Changing an antibody against a peptidoglycan-binding domain

The target is a peptidoglycan-binding domain-containing protein from Alphaproteobacteria, possibly just one domain of it.

Target sequence: MDAVAGGRLGPGESGRLVEDLQADLAAFGYGLRVHGRYDDETRAVVGAFQRHWRQARVDGIADLETRGRLARLLRERV

The binder is an antibody Fv with a heavy chain (HC) and a light chain (LC), each numbered sequentially.

Starting sequences: VH: EVKLVESGGGLVQPGGSLTLSCATSGFNIENSPMYWVRQTPEKRLEWVAYILGGEDSKYYSDAVKGRFTISRDNAKNTLFLQMSRLKSEDTAVYYCARRISSYLAYWGQGTSVTVSS VL: DVVMTQTPLSLPVSLGDQASISCRSSQSLLDEDGISDLHWYLQKPGQSPKLLIYKASNRASGVPDRFSGSGSGTDFTLKISRVEAEDLGVYFCSQRLQSPEVTFGGGTKLEIK

This is the structural model for those sequences.
């Protein structure tokens, strides 16, 4: 049950990619802190995004598909 | 629509102080990480200061650390840069910028700061 | 510190020419996803910089397809297939691989000869 290396962001992770994810979720319209730490708030917001935009798997884990969908939707929203 | 408008620039003597403002609209400044970036007379772009979203953790380039302070007023949707002990090398056009992903997606029009005796 | 080096510093062209601008970084810009964190901005005369290309090869909204970005790791190129008058200005490459540092290349001025 290893996590897939690269491409996913999940609880306990930190850094620029987590910060970018949080900034994109905030720009999309979610309320969360943008601080680069994948905390419980971040997991909850990722789950909320998945429930609406990627329902195949709602686990609060920002995999490549989730992150790609968010990025594409942001570009399309102006 | 996202708008960023800087103000507060001017001419100041070395050792002086200025506070720049960045009026924002069209997004929630409280949750938005924000940058100040400056453009020198030689046209080089340099980041100056950064504030995280949802909390007030603040970061500064080595060139300004200890002399400049970034802050925001969420009620007024305004970002600030308090500059002190100004030096001639601080002469630049100062932009506020909002990031999306890892790039600076929105920039204001800039406000000019000249530090000269 | 990541140093971004652009060449040429000045690029005089005739309208309709192809233009090519190079950006080299002192360190690999590949992030943990294997994506290069390299962005291009255009600053038209009298204006602030505006995003042109993000993550090496993706055009920002509204950017014409005559602009293309390529490269990976440390070496990147911006190409304009047919230069138009509205393309004149200064082009900057930029990286933000590790927050909060953003570094920019020194700029390439695209101008009519």
């Amino acid at each position: 049950m290893d996590a897939v290396a690269g491409g996913r962001l999940g609880p306990g992770e930190s850094g620029r990619l987590v910060e970018d994810l949080q900034a994109d979720l905030a720009a999309f319209g979610y309320g969360l802190r943008v601080h680069g730490r994948y905390d419980d708030e971040t997991r909850a917001v990722v789950g909320a995004f998945q429930r609406h935009w990627r329902q195949a798997r709602v686990d609060g884990i920002a995999d490549l598909e989730t992150r790609g969908r968010l990025a594409r939707l942001l570009r399309e929203r102006v | 629509e996202v708008k960023l408008v800087e103000s507060g620039g001017g001419l100041v003597q070395p050792g002086g102080s200025l506070t720049l403002s960045c009026a924002t609209s069209g997004f929630n400044i409280e949750n938005s990480p924000m940058y100040w970036v400056r453009q020198t007379p030689e046209k080089r772009l340099e980041w100056v200061a950064y504030i995280l979203g949802g909390e007030d953790s603040k970061y500064y380039s080595d060139a300004v650390k200890g002399r400049f302070t970034i802050s925001r007023d969420n009620a007024k949707n305004t970002l600030f840069l308090q500059m002190s002990r100004l030096k001639s090398e601080d002469t630049a056009v100062y932009y506020c910028a909002r990031r999306i992903s890892s790039y600076l997606a929105y920039w204001g029009q800039g406000t000019s700061v000249t530090v000269s005796s | 510190d990541v140093v971004m080096t652009q060449t040429p510093l000045s690029l005089p062209v005739s309208l309709g020419d192809q233009a090519s601008i190079s950006c080299r970084s002192s360190q690999s810009l590949l992030d943990e996803d294997g994506i290069s964190d390299l962005h291009w901005y255009l600053q038209k005369p009298g204006q602030s910089p505006k995003l042109l290309i993000y993550k090496a090869s993706n055009r920002a909204s509204g950017v014409p397809d005559r602009f293309s970005g390529s490269g990976s790791g440390t070496d990147f190129t911006l190409k304009i297939s047919r230069v138009e008058a509205e393309d004149l200005g200064v082009y900057f490459c930029s990286q933000r691989l590790q927050s909060p540092e953003v570094t920019f290349g020194g700029g390439t001025k695209l101008e009519i000869k």

The site spans helical residues, including Arg16, Glu19, Asp20, Asp24 and Leu74, and loop residues such as Gly7 and Val34. Binder residues are marked HC or LC, and unmarked residues are the target's. All structures and binding changes here are computed predictions, not measurements. Each design is built on and compared with the reference, the best design so far.

Design 1 makes HC Ala105Ile in CDR-H3, where the alanine has no steady target contact. How well is it predicted to bind?

Result: Probably better than before, and it becomes the reference. The isoleucine has no steady contact either, so the contacts do not explain the gain.

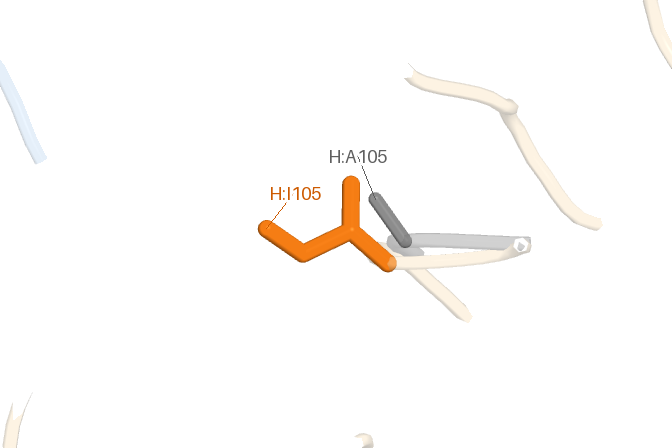
HC Ala105Ile, with no target residue near enough to draw; close-ups show old side chains in gray, new ones in orange and target residues in blue. Throughout, dashed lines are the polar contacts of just the one model drawn; the text goes by what most predictions agree on, which may be fewer bonds.

Design 2 makes HC Arg99Leu + LC Asp37Ser. The arginine forms salt bridges with Glu19 and Asp20, and the aspartate with Arg16. How would the pair change the interaction?

Result: It is predicted to strengthen it, and both changes are kept. The leucine grazes Glu19 and Ala23, the serine grazes Arg16, and HC Ser101 gains a hydrogen bond to Asp24. Perhaps the salt bridges did not repay the cost of stripping water from their charges, though neither change is isolated.

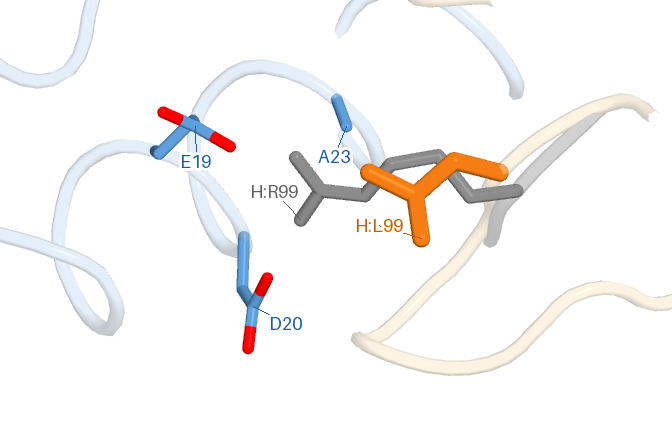
HC Arg99Leu with target Glu19, Asp20 and Ala23.

Design 3 makes HC Ser57Asn in CDR-H2, where the serine makes no lasting contact. Could this boost binding?

Result: No, predicted binding drops sharply, and the reference stands. The asparagine hydrogen-bonds to the Val34 backbone, but the pose shifts. HC Pro33 leaves Val34, HC Leu52 moves from His35 to Val34, HC Glu55 leaves His35, and LC Arg96 nears the like-charged Arg16. In this background, the rearrangement may cost more than the bond earns.

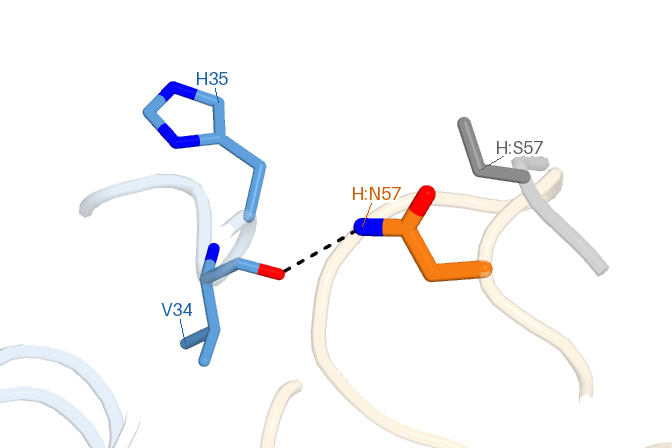
HC Ser57Asn with target Val34 and His35.

Design 4 makes HC Asn31Arg in CDR-H1. The asparagine brushes Ala26, Tyr30, Gly31, Leu32 and Val34. Is affinity expected to increase?

Result: No, little change is expected, and the asparagine stays. The arginine rests against Gly31 but forms no salt bridge, so its charge probably adds little.

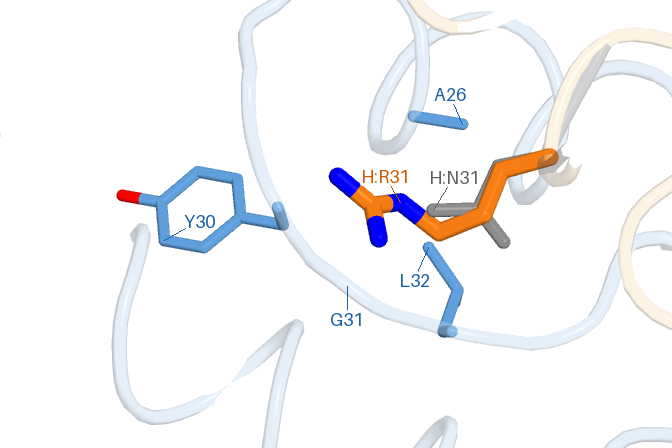
HC Asn31Arg with target Ala26, Tyr30, Gly31 and Leu32.

Design 5 makes LC Tyr54Phe, removing the hydroxyl from a framework residue that now only skims Arg75. Could this cost the binder some grip?

Result: No, the modelled grip stays about as before, and the reference is unchanged. The phenylalanine has no steady contact, suggesting that the hydroxyl contributes little.

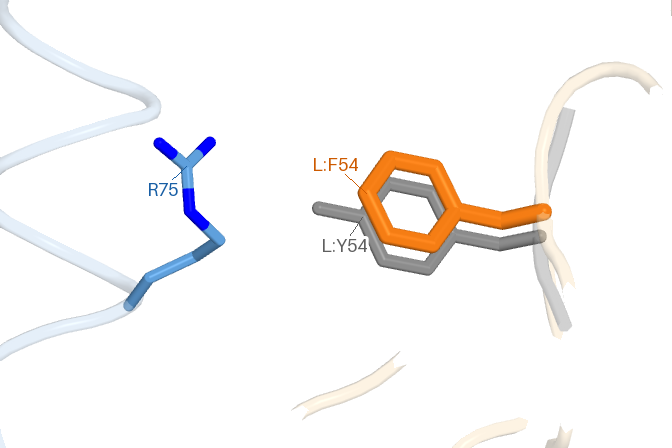
LC Tyr54Phe with target Arg75.

Design 6 makes HC Pro33Leu in CDR-H1, where the proline lies against Ala23 and Val34. Is binding lost?

Result: Yes, predicted binding declines steeply, and the proline stays. The leucine keeps both partners and HC Leu52 gains Glu19, so the contacts do not explain the loss. Proline's compact, rigid ring may help shape the loop.

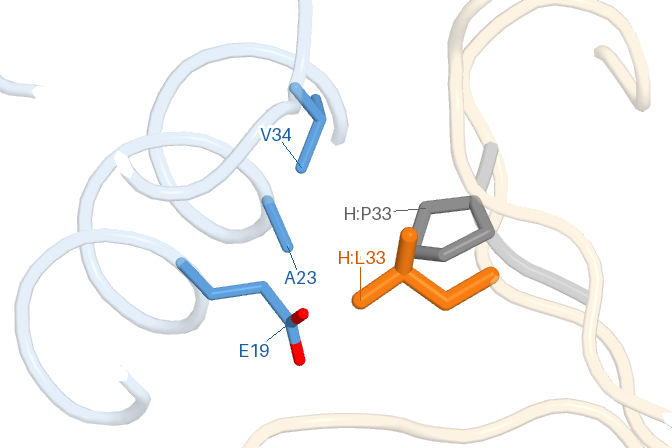
HC Pro33Leu with target Glu19, Ala23 and Val34.

Design 7 makes HC Gly53Glu + HC Ser102Arg. The glycine shares a backbone hydrogen bond with Val34, while the serine bonds to Arg16 and, through its backbone, to Asp20. How well is this design predicted to bind?

Result: Probably far less well, and both changes are dropped. The binder has no reliable modelled placement. Either long, charged side chain could crowd a close approach, and the new arginine might repel Arg16.

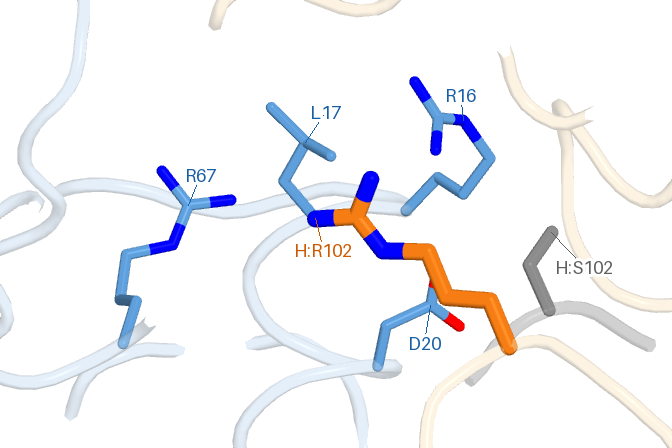
HC Ser102Arg with target Arg16, Leu17, Asp20 and Arg67.

Design 8 makes HC Arg98Ile + HC Tyr106Gly in CDR-H3. The arginine lightly touches Ala27, and the tyrosine Val78. How would these changes affect the interaction?

Result: They are predicted to weaken it, so the reference holds. The isoleucine has no steady partner, and the glycine still grazes Val78. LC Tyr54 engages Arg75, but CDR-H2 loses packing on Glu19 and His35. One or both old residues may support the loops from behind.

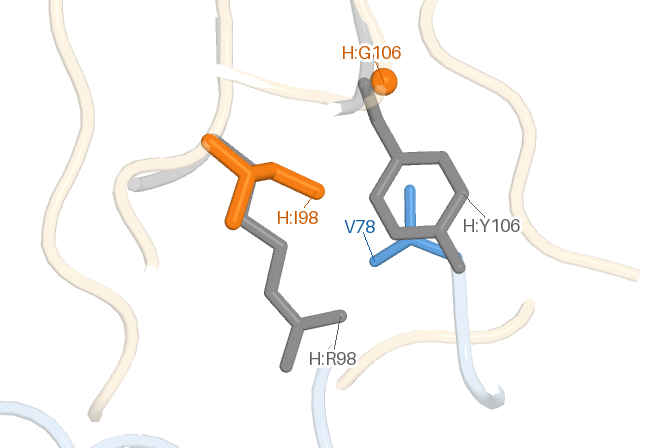
HC Arg98Ile + HC Tyr106Gly with target Val78, the old binder laid onto the new pose.

Design 9 makes HC Ser101Val in CDR-H3. The serine hydrogen-bonds to Asp24 through both backbone and side chain. Could this boost binding?

Result: No, predicted binding stays about level, and the serine remains. Valine keeps only the backbone bond. New contacts, from HC Asn31 to Ala26, HC Ser102 to Asp20 and HC Ile105 to Val78, may offset the missing hydroxyl.

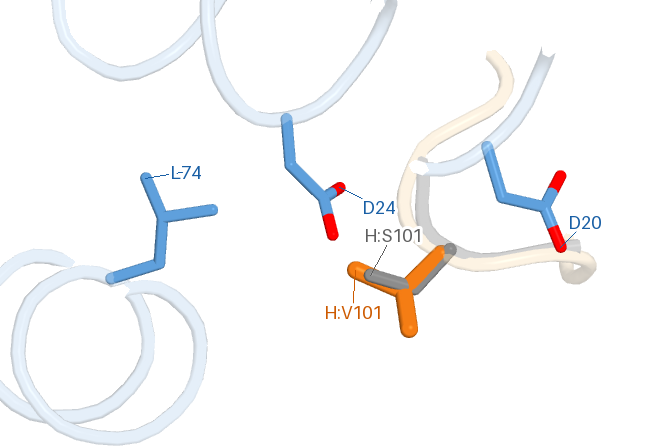
HC Ser101Val with target Asp20, Asp24 and Leu74.

Design 10 makes HC Glu55Asp, shortening a CDR-H2 residue that rests on His35. Is affinity expected to increase?

Result: No, it is expected to stay much the same, and the change is set aside. Aspartate keeps the charge and still reaches His35, so the extra length seems unnecessary.

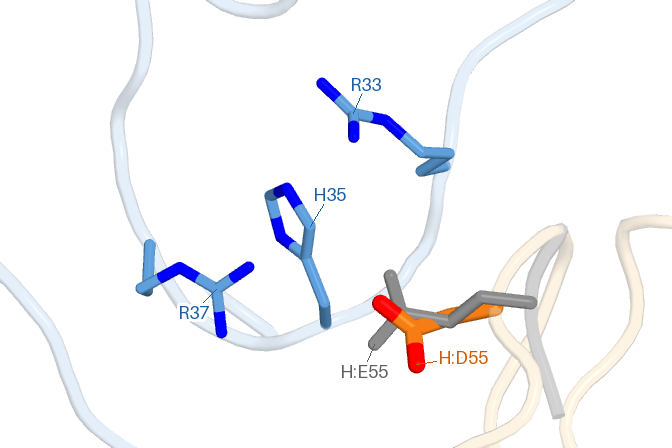
HC Glu55Asp with target Arg33, His35 and Arg37.

Design 11 makes HC Leu52His + HC Gly54Trp + HC Ser101Lys. The leucine lies against His35, the glycine grazes Arg33, and the serine bonds to Asp24. Could these cost the binder some grip?

Result: Yes, the modelled grip loosens greatly, and none is kept. The histidine bonds to the backbone of Val34 and His35, the tryptophan engages Leu32 and Arg33, and the lysine forms a salt bridge with Asp24. However, HC Pro33 loses Ala23, HC Tyr50 loses packing on Glu19, and HC Ser102 loses its bond to Arg16. The added bulk may disturb the fit, with no single change clearly responsible.

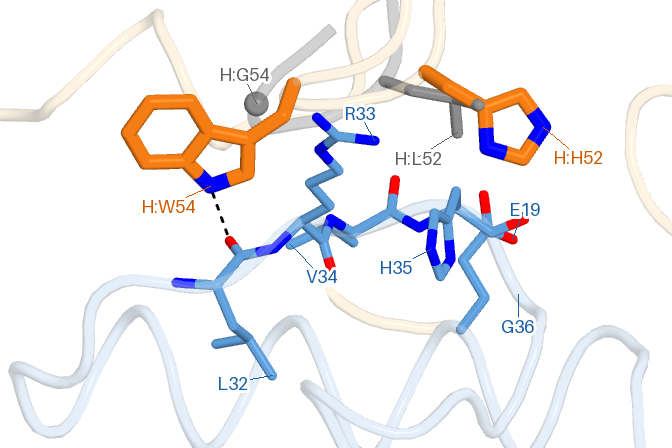
HC Leu52His + HC Gly54Trp with target Glu19, Leu32, Arg33, Val34, His35 and Gly36.

Design 12 makes HC Gly26Ser + HC Ser57Asn + HC Ser102Gly. Only HC Ser102 has steady contacts, its bonds to Arg16 and Asp20. Is binding lost?

Result: No, a gain is predicted, and this becomes the reference. HC Ser26 and HC Asn57 make no steady contact, while HC Gly102 only brushes Arg16 and Asp20. LC Arg96 now packs against Arg16 despite their like charges, perhaps using room the glycine frees. Credit cannot be divided, but HC Ser57Asn, unfavorable alone, is tolerated in this company.

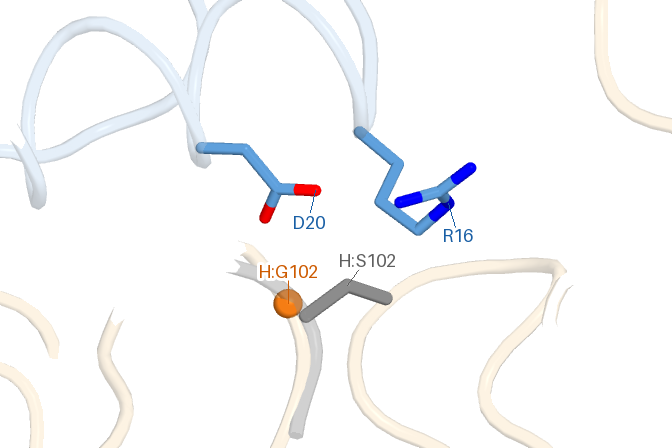
HC Ser102Gly with target Arg16 and Asp20.

Design 13 makes LC Gln98His in CDR-L3, where the glutamine skims Arg16. How well is it predicted to bind?

Result: Probably about as well as before, and the glutamine stays. Histidine makes the same faint contact, suggesting a peripheral position.

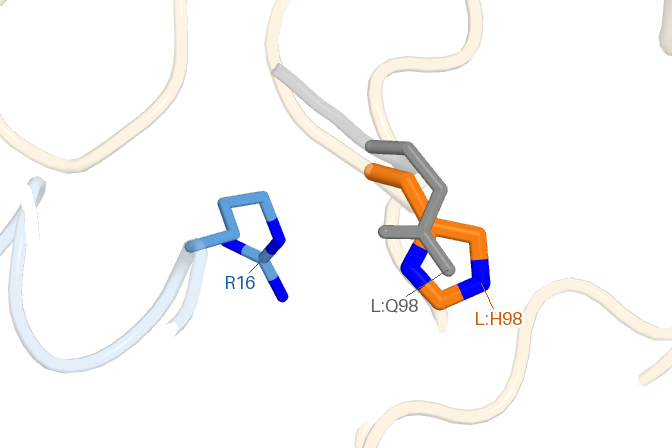
LC Gln98His with target Arg16.

Design 14 makes HC Tyr50Trp in CDR-H2. The tyrosine packs against Glu19 and hydrogen-bonds to it. How would this change the interaction?

Result: It is predicted to weaken it, so the tyrosine remains. Tryptophan keeps the packing without the bond, and LC Arg96 loses its packing on Arg16. The larger ring, lacking a hydroxyl, probably fits this pose less well.

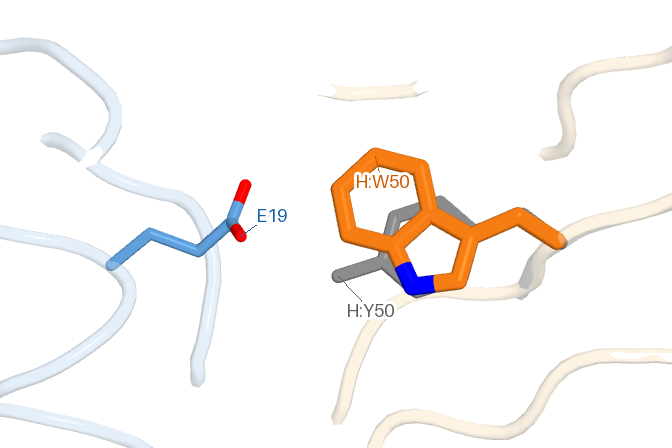
HC Tyr50Trp with target Glu19.

Design 15 makes HC Ser32Ala in CDR-H1, where the serine has no steady partner. Could this boost binding?

Result: Yes, a boost is predicted, and this becomes the reference. The alanine only grazes Ala27, but the pose shifts. HC Asn31 settles against Ala26, HC Leu52 against Val34 and HC Ile100 against Ala71, while HC Pro33 leaves Val34 and HC Tyr50 leaves Glu19. Better nonpolar packing may outweigh those losses, and the tyrosine's bond appears dispensable in this pose.

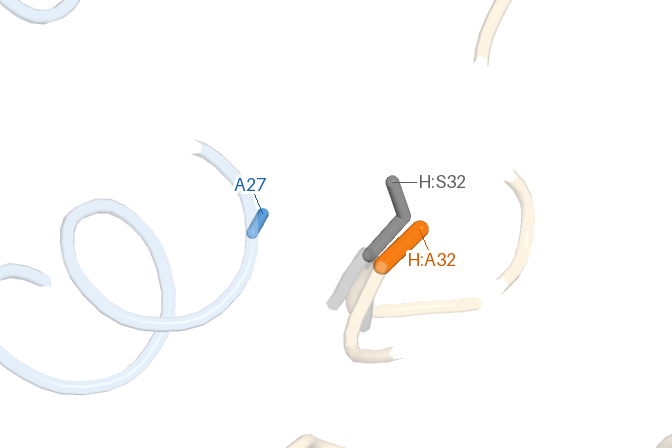
HC Ser32Ala with target Ala27, the old binder laid onto the new pose.

Design 16 makes HC Leu52Phe + LC Ser99Leu. The leucine lies against Glu19 and Val34, and the serine hydrogen-bonds to Glu19. Is affinity expected to increase?

Result: No, a large decrease is expected, and neither change is kept. No dependable pose emerges. Crowding by the ring, loss of the serine's bond, or both could be responsible.

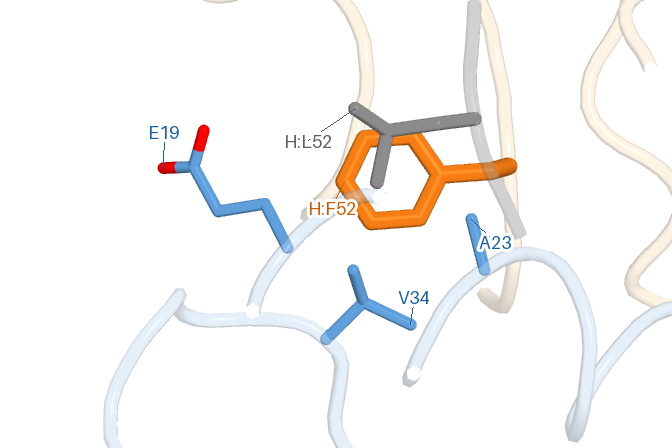
HC Leu52Phe with target Glu19, Ala23 and Val34.

The best overall is design 15, predicted to bind far better than the start, with a confidently modelled interface. It carries HC Gly26Ser + HC Ser32Ala + HC Ser57Asn + HC Arg99Leu + HC Ser102Gly + HC Ala105Ile + LC Asp37Ser.

Final sequences: VH: EVKLVESGGGLVQPGGSLTLSCATSSFNIENAPMYWVRQTPEKRLEWVAYILGGEDNKYYSDAVKGRFTISRDNAKNTLFLQMSRLKSEDTAVYYCARLISGYLIYWGQGTSVTVSS VL: DVVMTQTPLSLPVSLGDQASISCRSSQSLLDEDGISSLHWYLQKPGQSPKLLIYKASNRASGVPDRFSGSGSGTDFTLKISRVEAEDLGVYFCSQRLQSPEVTFGGGTKLEIK

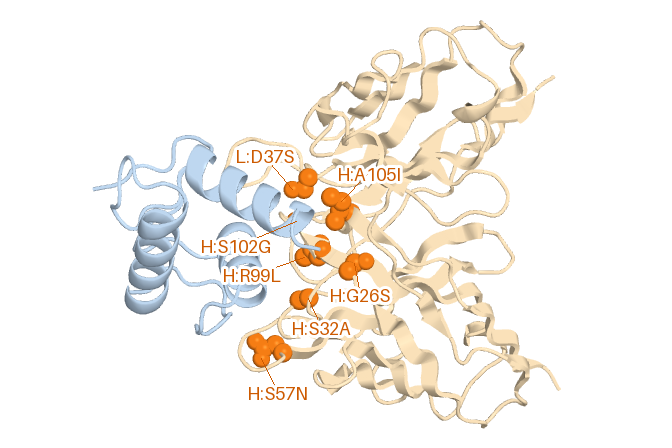
The whole final complex, with the target pale blue, the binder pale orange and side chains that differ from the start as orange spheres.

Against this target, the predictions favor a polar light-chain surface beside compact heavy-chain packing. The acidic LC Asp31 and LC Asp33 pair with Arg16 and Arg67, LC Arg96 pairs with Asp20, and the hydroxyl of LC Ser99 bonds to Glu19. Nonpolar HC Pro33 meets Ala23, HC Leu52 meets Glu19 and Val34, HC Ile100 meets Ala71 and Leu74, and HC Ile105 meets Arg75. HC Ser101 holds Asp24 through its backbone, and HC Asn57 now bonds to the Val34 backbone. Several of these roles rest on modelled contacts alone.

The predictions also favor alanine at HC 32 and, within combined changes, uncharged residues at HC 99 and LC 37 and glycine at HC 102. They argue against leucine at HC 33 and tryptophan at HC 50. Less certainly, since the changes came in groups, they discourage enlarging HC 52 to 54, putting arginine at HC 102 or leucine at LC 99, and replacing HC Arg98 and HC Tyr106 together. Overall, they appear to favor an uncrowded fit over extra salt bridges.